# Design review: an antibody Fv against Fructobacillus cysteine desulfurase

The target was cysteine desulfurase from Fructobacillus, possibly a single domain of it.

Target sequence: MAFSKTVTVPKDGTYQIDPQIKKFTLLDLGFMTNNAGAYVLQRPLQPDLPIDQSIKLKIVFKADLSAFKLDVVSAAGIGPVDIFDRADKADVVELYHYYLQELEERQVIKKQS

Starting Fv, numbered sequentially along each chain: VH: QVQLQESGPGLVKPSETLSLTCTVSGFSVSDYLLHWVRQAPGKGLEWLGVIGQDDLIIYNTPFTSRLTISVDTSKNQFSLKLSSVTAADTAVYYCARSDHGTLEHWGQGTLVTVSS VL: EIVLTQSPDFQSVTPKEKVTITCRASQSVGRSLHWYQQKPDQSPKLLIKHASYSASGIPSRFSGSGSGTDFTLTINSLEAEDAATYYCQQSYSSPYTFGQGTKLEIK

The two are predicted to dock like this:
Amino acid sequence: MAFSKTVTVPKDGTYQIDPQIKKFTLLDLGFMTNNAGAYVLQRPLQPDLPIDQSIKLKIVFKADLSAFKLDVVSAAGIGPVDIFDRADKADVVELYHYYLQELEERQVIKKQS
Amino acid sequence: QVQLQESGPGLVKPSETLSLTCTVSGFSVSDYLLHWVRQAPGKGLEWLGVIGQDDLIIYNTPFTSRLTISVDTSKNQFSLKLSSVTAADTAVYYCARSDHGTLEHWGQGTLVTVSS
Amino acid sequence: EIVLTQSPDFQSVTPKEKVTITCRASQSVGRSLHWYQQKPDQSPKLLIKHASYSASGIPSRFSGSGSGTDFTLTINSLEAEDAATYYCQQSYSSPYTFGQGTKLEIK
């Protein structure tokens, strides 16, 4: 998993950093900084499970906001998890898109057409 | 249980510096966005600024030259200093913690009067 | 800066009636608009977050709706303790801004 300006999610699409991205918006949306100063968000995709047992959407921005990672990870933080080939994919994919739509609305990421 | 409490002098002379401290419990000041909001008597709410992680500090535009917000992690406090005050700065001052843009937790507020 | 304009500024209302308060933003704020109740000598209390979601412990008679620039707070069957000033607030961008307030009194 490498930092990039764009991230392609198989069976979904390609996302890029919105040029209007701001640190305030990331912190307001619940991103937390790690020891490297990167901004990290993790969101559970299986809300009926305890958080520590759920697969998660994980998004990481570099401290300078120049690049990011976007992935679905297991409960143990190991990715990528392909959510488009699961028995529960309809519910998981819906929640995944819901979280990404919030980030697009707040000018954090853009989906390429 | 989350609590915020403002403290500081209730009376400040014109041209001096207004200084307030917010003491928090139930969370660490280093983990959240923390705000100052004021309300002049009989008036609406006015957002002053925010402090957060990674040295994030944002002041509302009219206050950028006079306002300082700082944090003391060892005391679990954050503070406000407003320099060169006038009667227009008389207000109840609130500290607050936000979550996803909402100000869910507020202090009780402290009235500061600017008068000779 | 995003200006929020509330309507009305003041309303005197009869208990058990339905009350609506509007908030109009000078530009779109998506759903990043929130409502607070403030009683005399108290700090503001969060009522509705993200246009339409009730905060914890808020009576079901309070509801919110809207997106973009036009938002409404509704009180279905007003109670005496609802006499207060109500504020909208946007968090779409810094600085956070508040509406000028709507004062409700009970007849």

All structures were generated by a model, and the effects on binding were predicted from them rather than measured.

## CDR-H2, CDR-H3 and CDR-L3

The first design combined heavy-chain Q53Y with light-chain Y92W. The starting Fv, which served as the reference, had no reliable placement on the target, so neither old residue had assignable contacts. Bearing these changes, the binder was predicted to bind less strongly. It could not be placed either, which left the cost of the larger aromatic side chains unexplained.

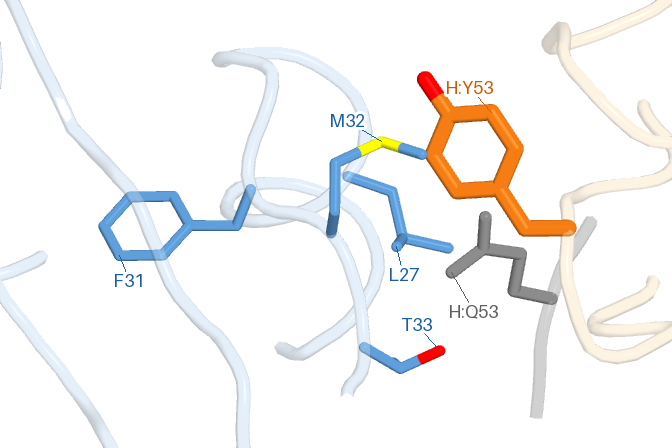
Heavy-chain Q53Y is shown with the old side chain gray, the new one orange, and target L27, F31, M32 and T33 blue. Dashes in these pictures mark polar contacts in a single prediction; the discussion ignores those that don't recur across predictions.

Heavy-chain D54N and I58R came next, again at positions with unknown contacts. The computed effect was unfavorable for binding. The pair removed a negative charge and added a positive one, but no dependable structure emerged to show why that mattered.

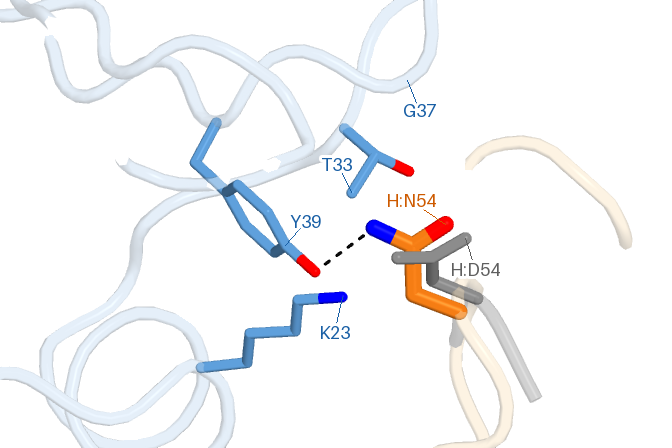
Heavy-chain D54N is shown with target K23, T33, G37 and Y39.

Heavy-chain D99G and light-chain S94L also replaced residues whose partners were unknown. With these changes, the modelled interaction was strongly favored, and the design became the reference. The Fv now had a defined position, with light-chain L94 against target F24 and heavy-chain G99 just reaching target D28. Leucine probably supplied a nonpolar surface for the phenyl ring, while glycine may have relieved repulsion between two aspartates. Neither change was tested alone.

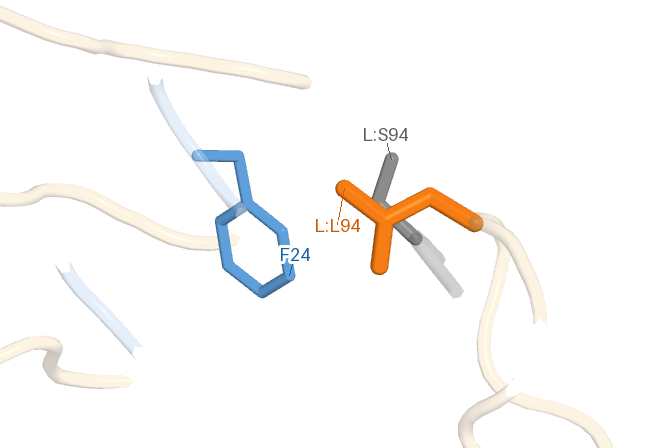
Light-chain S94L is shown with target F24.

## Around target F24, L27 and D28

Heavy-chain L56Y replaced a leucine that lay against target F24 and L27. Versus the reference, it was predicted to bind worse. The tyrosine kept both partners, but heavy-chain I58 lost its contact with target F24, suggesting that the larger ring disturbed the neighboring packing.

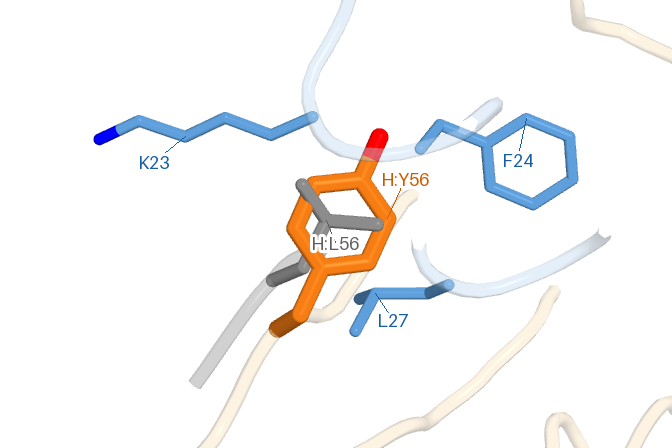
Heavy-chain L56Y is shown with target K23, F24 and L27.

Heavy-chain L33I was paired with light-chain L94S. The heavy-chain leucine had touched target F24, L27 and D28, and the light-chain leucine had touched F24. In silico, this looked like a large downgrade, and the Fv no longer had a trustworthy position. Restoring serine probably uncovered part of F24, and isoleucine's branch near the backbone may have fitted poorly, but the effects could not be separated.

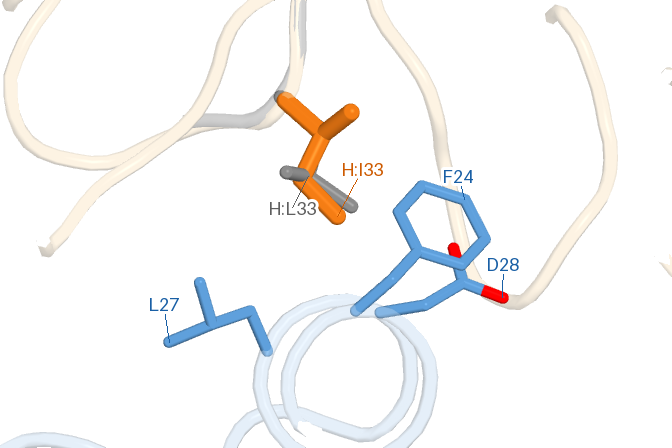
Heavy-chain L33I is laid onto the earlier design's pose, with target F24, L27 and D28.

Heavy-chain H100F changed a histidine that hydrogen-bonded through its backbone to target D28, rested against target L29 and E102, and also hydrogen-bonded to E102. With phenylalanine, the binder was expected to bind far less strongly. The Fv shifted, keeping the backbone-to-backbone bond with D28 and the L29 contact, but meeting target R43 in place of E102. The likely reason was that a phenyl ring has no hydrogen-bond donor to offer a glutamate.

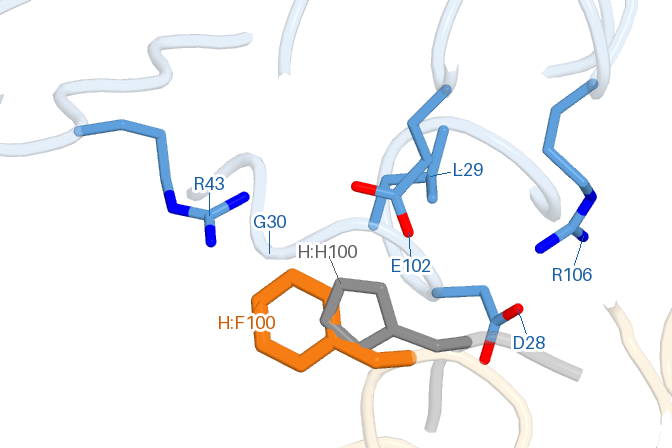
Heavy-chain H100F is shown with target D28, L29, R43 and E102.

Heavy-chain D54Y and light-chain L94F replaced an aspartate that grazed target Y39 and the leucine beside target F24. The predicted effect was strongly unfavorable, and no reliable complex remained. Either new ring might have crowded the interface, although there were no contacts to confirm this.

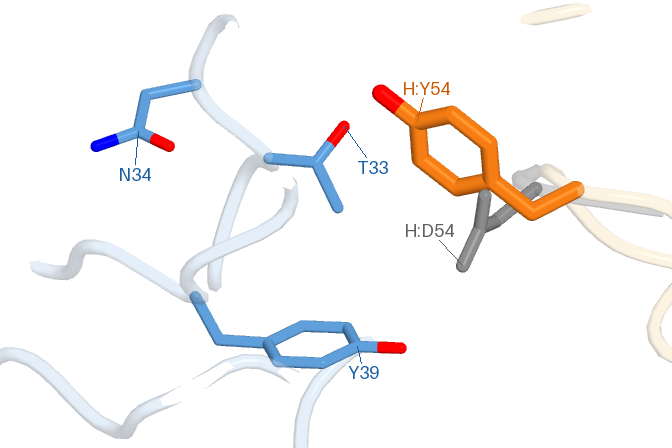
Heavy-chain D54Y is laid onto the earlier design's pose, with target T33, N34 and Y39.

Heavy-chain G101P altered a glycine whose backbone hydrogen-bonded to target D28. Under this change, the modelled interaction was heavily disfavored, and the binding geometry became uncertain. Proline lacks a backbone amide hydrogen and restricts loop shape, and either property could have disrupted the hold on D28.

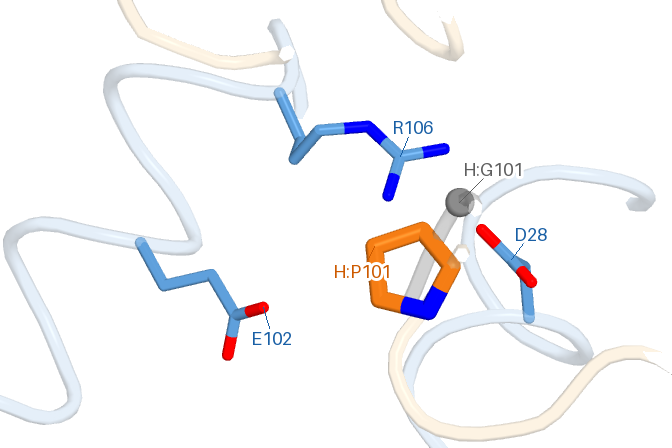
Heavy-chain G101P is laid onto the earlier design's pose, with target D28, E102 and R106.

## The light-chain edge and the F24 patch

Light-chain Y92R replaced a tyrosine that lay against target Q107 and hydrogen-bonded to it. Compared with the reference, this design was predicted to bind better, and it was carried forward. Arginine kept both interactions with Q107 and added a salt bridge to target E105 and a hydrogen bond to its backbone. Light-chain R31 and S32 also gained hydrogen bonds to E105. The long, positively charged side chain probably helped draw the light chain toward this acidic residue.

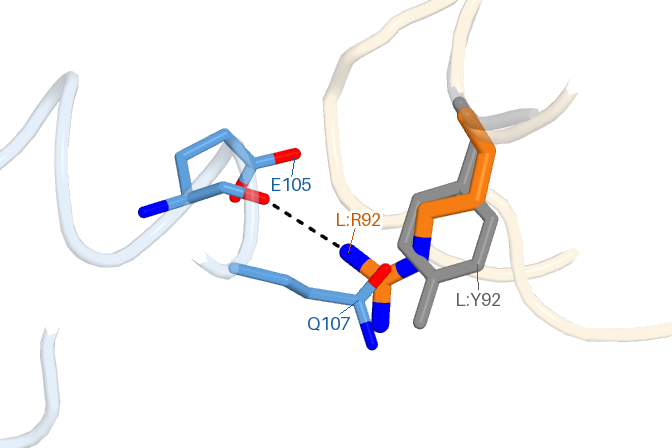
Light-chain Y92R is shown with target E105 and Q107.

Heavy-chain L33N changed the leucine that contacted target F24, L27 and D28. By computation it was a major downgrade, leaving the Fv without a credible placement. Asparagine is close to leucine in size but polar, so it probably suited F24 and L27 poorly. The earlier isoleucine design hinted that shape mattered too, though that design had carried a second change.

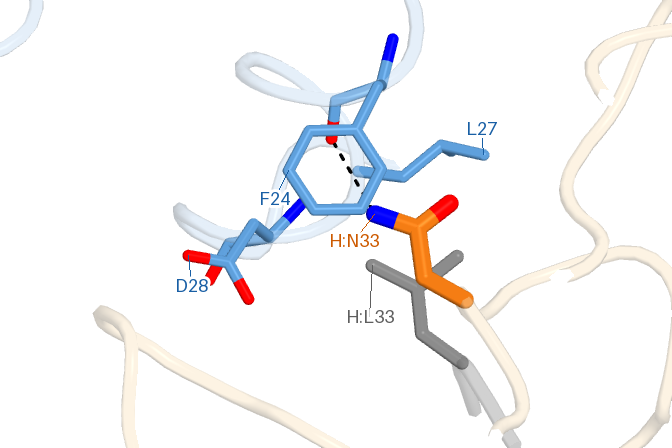
Heavy-chain L33N is shown with target F24, L27 and D28.

Heavy-chain I58L and light-chain Y96H altered two residues that both pressed against target F24. Carrying this pair, the binder was predicted to bind much more weakly, and its contacts could no longer be assigned. Different branching and a smaller, more polar ring may each have loosened the enclosure around F24.

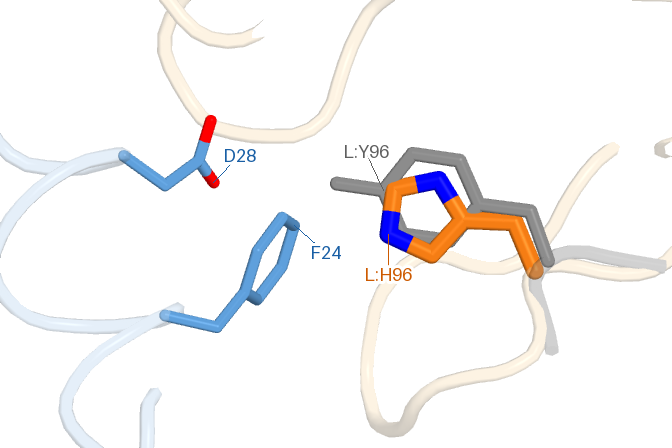
Light-chain Y96H is laid onto the earlier design's pose, with target F24 and D28.

Heavy-chain V50I came with light-chain R31K. The valine had touched target F24, and the arginine's backbone had hydrogen-bonded to target E105. The computed effect was highly unfavorable, with no dependable pose. Isoleucine's extra carbon may have crowded F24. Lysine could in principle have kept a backbone bond, but its share of the loss remained unknown.

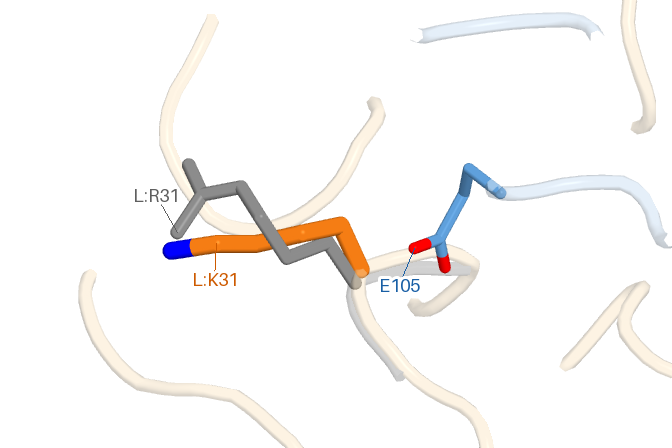
Light-chain R31K is laid onto the earlier design's pose, with target E105.

## CDR-H3 and the surrounding loops

Heavy-chain S98G and light-chain Y53Q replaced a serine that only brushed target D28 and a tyrosine with no consistent target partner. Against the reference, the pair was predicted to bind better, and both changes were kept. The glycine still only brushed D28 and the glutamine lightly touched target Y98, but heavy-chain G99 gained a backbone hydrogen bond to D28. Added flexibility may have let CDR-H3 settle around the aspartate, though the light-chain change could also have contributed.

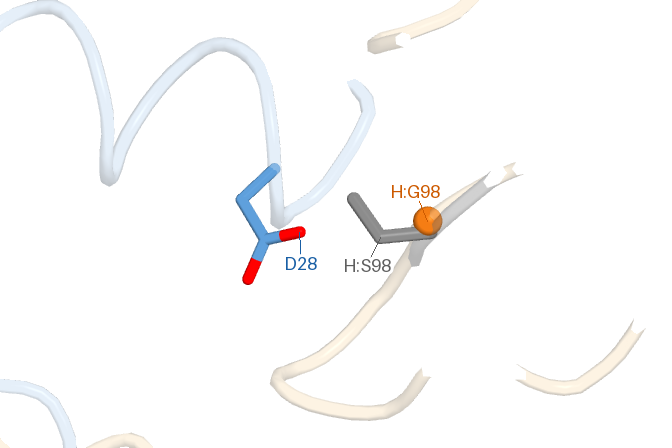
Heavy-chain S98G is shown with target D28.

Heavy-chain H100R and light-chain L94M changed the histidine that engaged target D28, L29 and E102 and the leucine on target F24. In silico, the design looked like a substantial downgrade. Arginine kept the backbone bonds to D28, formed a salt bridge with E102 and hydrogen-bonded to target Y98, while methionine stayed on F24. Further contacts appeared with target M32, T33 and Y98. The contacts did not readily explain the result, although losing the histidine's packing against L29 and E102 may have mattered.

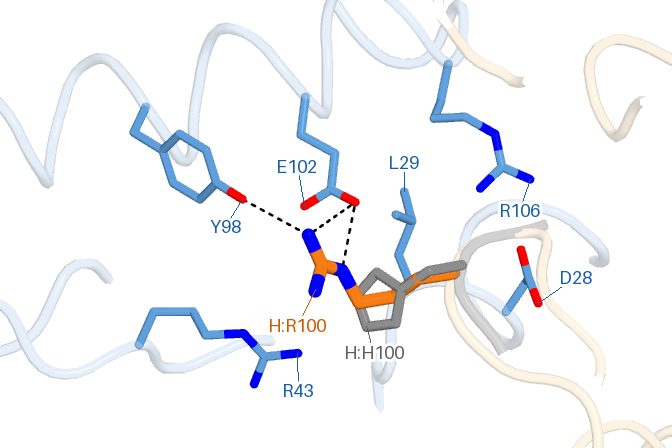
Heavy-chain H100R is shown with target D28, L29, Y98 and E102.

Heavy-chain G98A was combined with light-chain R92K. The glycine had grazed target D28, while the arginine in this reference hydrogen-bonded to the backbone of target E105 and both bonded to and lay against target Q107. In this variant, the predicted interaction was strongly disfavored. The Fv moved, with alanine still grazing D28 and lysine scarcely reaching Q107. The backbone bonds from heavy-chain G99 to D28 and from light-chain R31 to E105 disappeared. Lysine may have lacked arginine's reach and multiple hydrogen-bond donors, alanine may have constrained CDR-H3, or both.

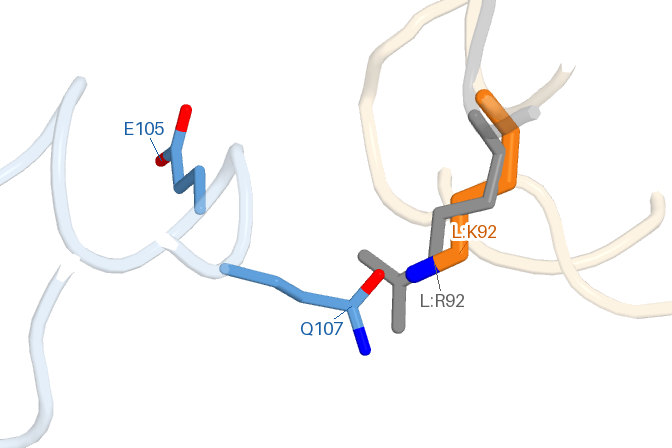
Light-chain R92K is shown with target E105 and Q107.

Heavy-chain H35V and light-chain V29H replaced a histidine resting on target F24 and a valine in marginal contact with target E105. With these substitutions, the binder was expected to bind far less strongly. The new valine had no stable target contact, and the new histidine remained marginal at E105. Lost packing on F24 was a plausible cause, although a bulkier residue might also have disturbed CDR-L1.

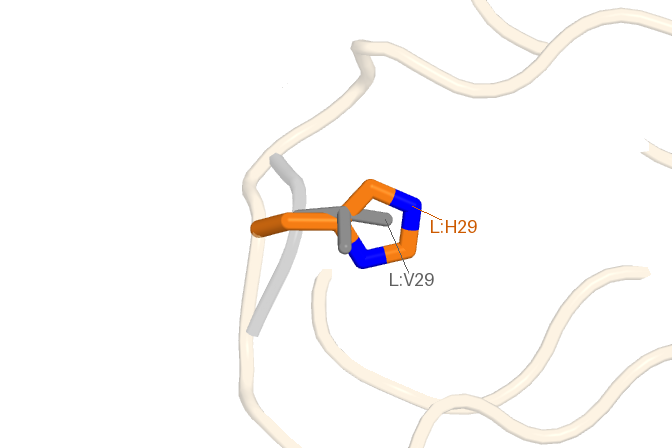
Light-chain V29H is shown with no target residue near enough to be drawn.

## The interface as a whole

The best design carried heavy-chain S98G and D99G with light-chain Y53Q, Y92R and S94L. It was predicted to bind far better than the starting Fv, and its interface was modelled with confidence.

Final Fv: VH: QVQLQESGPGLVKPSETLSLTCTVSGFSVSDYLLHWVRQAPGKGLEWLGVIGQDDLIIYNTPFTSRLTISVDTSKNQFSLKLSSVTAADTAVYYCARGGHGTLEHWGQGTLVTVSS VL: EIVLTQSPDFQSVTPKEKVTITCRASQSVGRSLHWYQQKPDQSPKLLIKHASQSASGIPSRFSGSGSGTDFTLTINSLEAEDAATYYCQQSRSLPYTFGQGTKLEIK

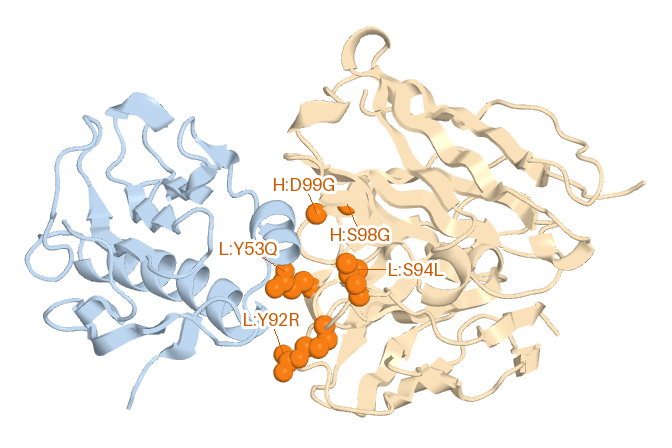
The final complex is shown with the target pale blue, the binder pale orange, and side chains that differ from the start as orange spheres.

The predictions favored a closely fitted, largely nonpolar enclosure for target F24, built from heavy-chain L33, H35, V50, L56 and I58 and light-chain L94 and Y96. The two heavy-chain leucines also covered target L27, as did heavy-chain Q53, and heavy-chain D54 hydrogen-bonded to target T33.

At target D28, they favored backbone hydrogen bonds from a CDR-H3 with glycine at heavy-chain positions 98, 99 and 101. Histidine suited heavy-chain position 100, apparently because it could both pack and hydrogen-bond at target E102. Target E105 and Q107 were best served by light-chain R92, with light-chain R31 and S32 adding bonds to E105.

The clearest things to avoid, each tested alone, were asparagine at heavy-chain position 33, tyrosine at 56, phenylalanine at 100 and proline at 101. Paired changes argued less directly against an acid at heavy-chain position 99 and against even conservative swaps around target F24. Additional polar contacts did not by themselves ensure better predicted binding.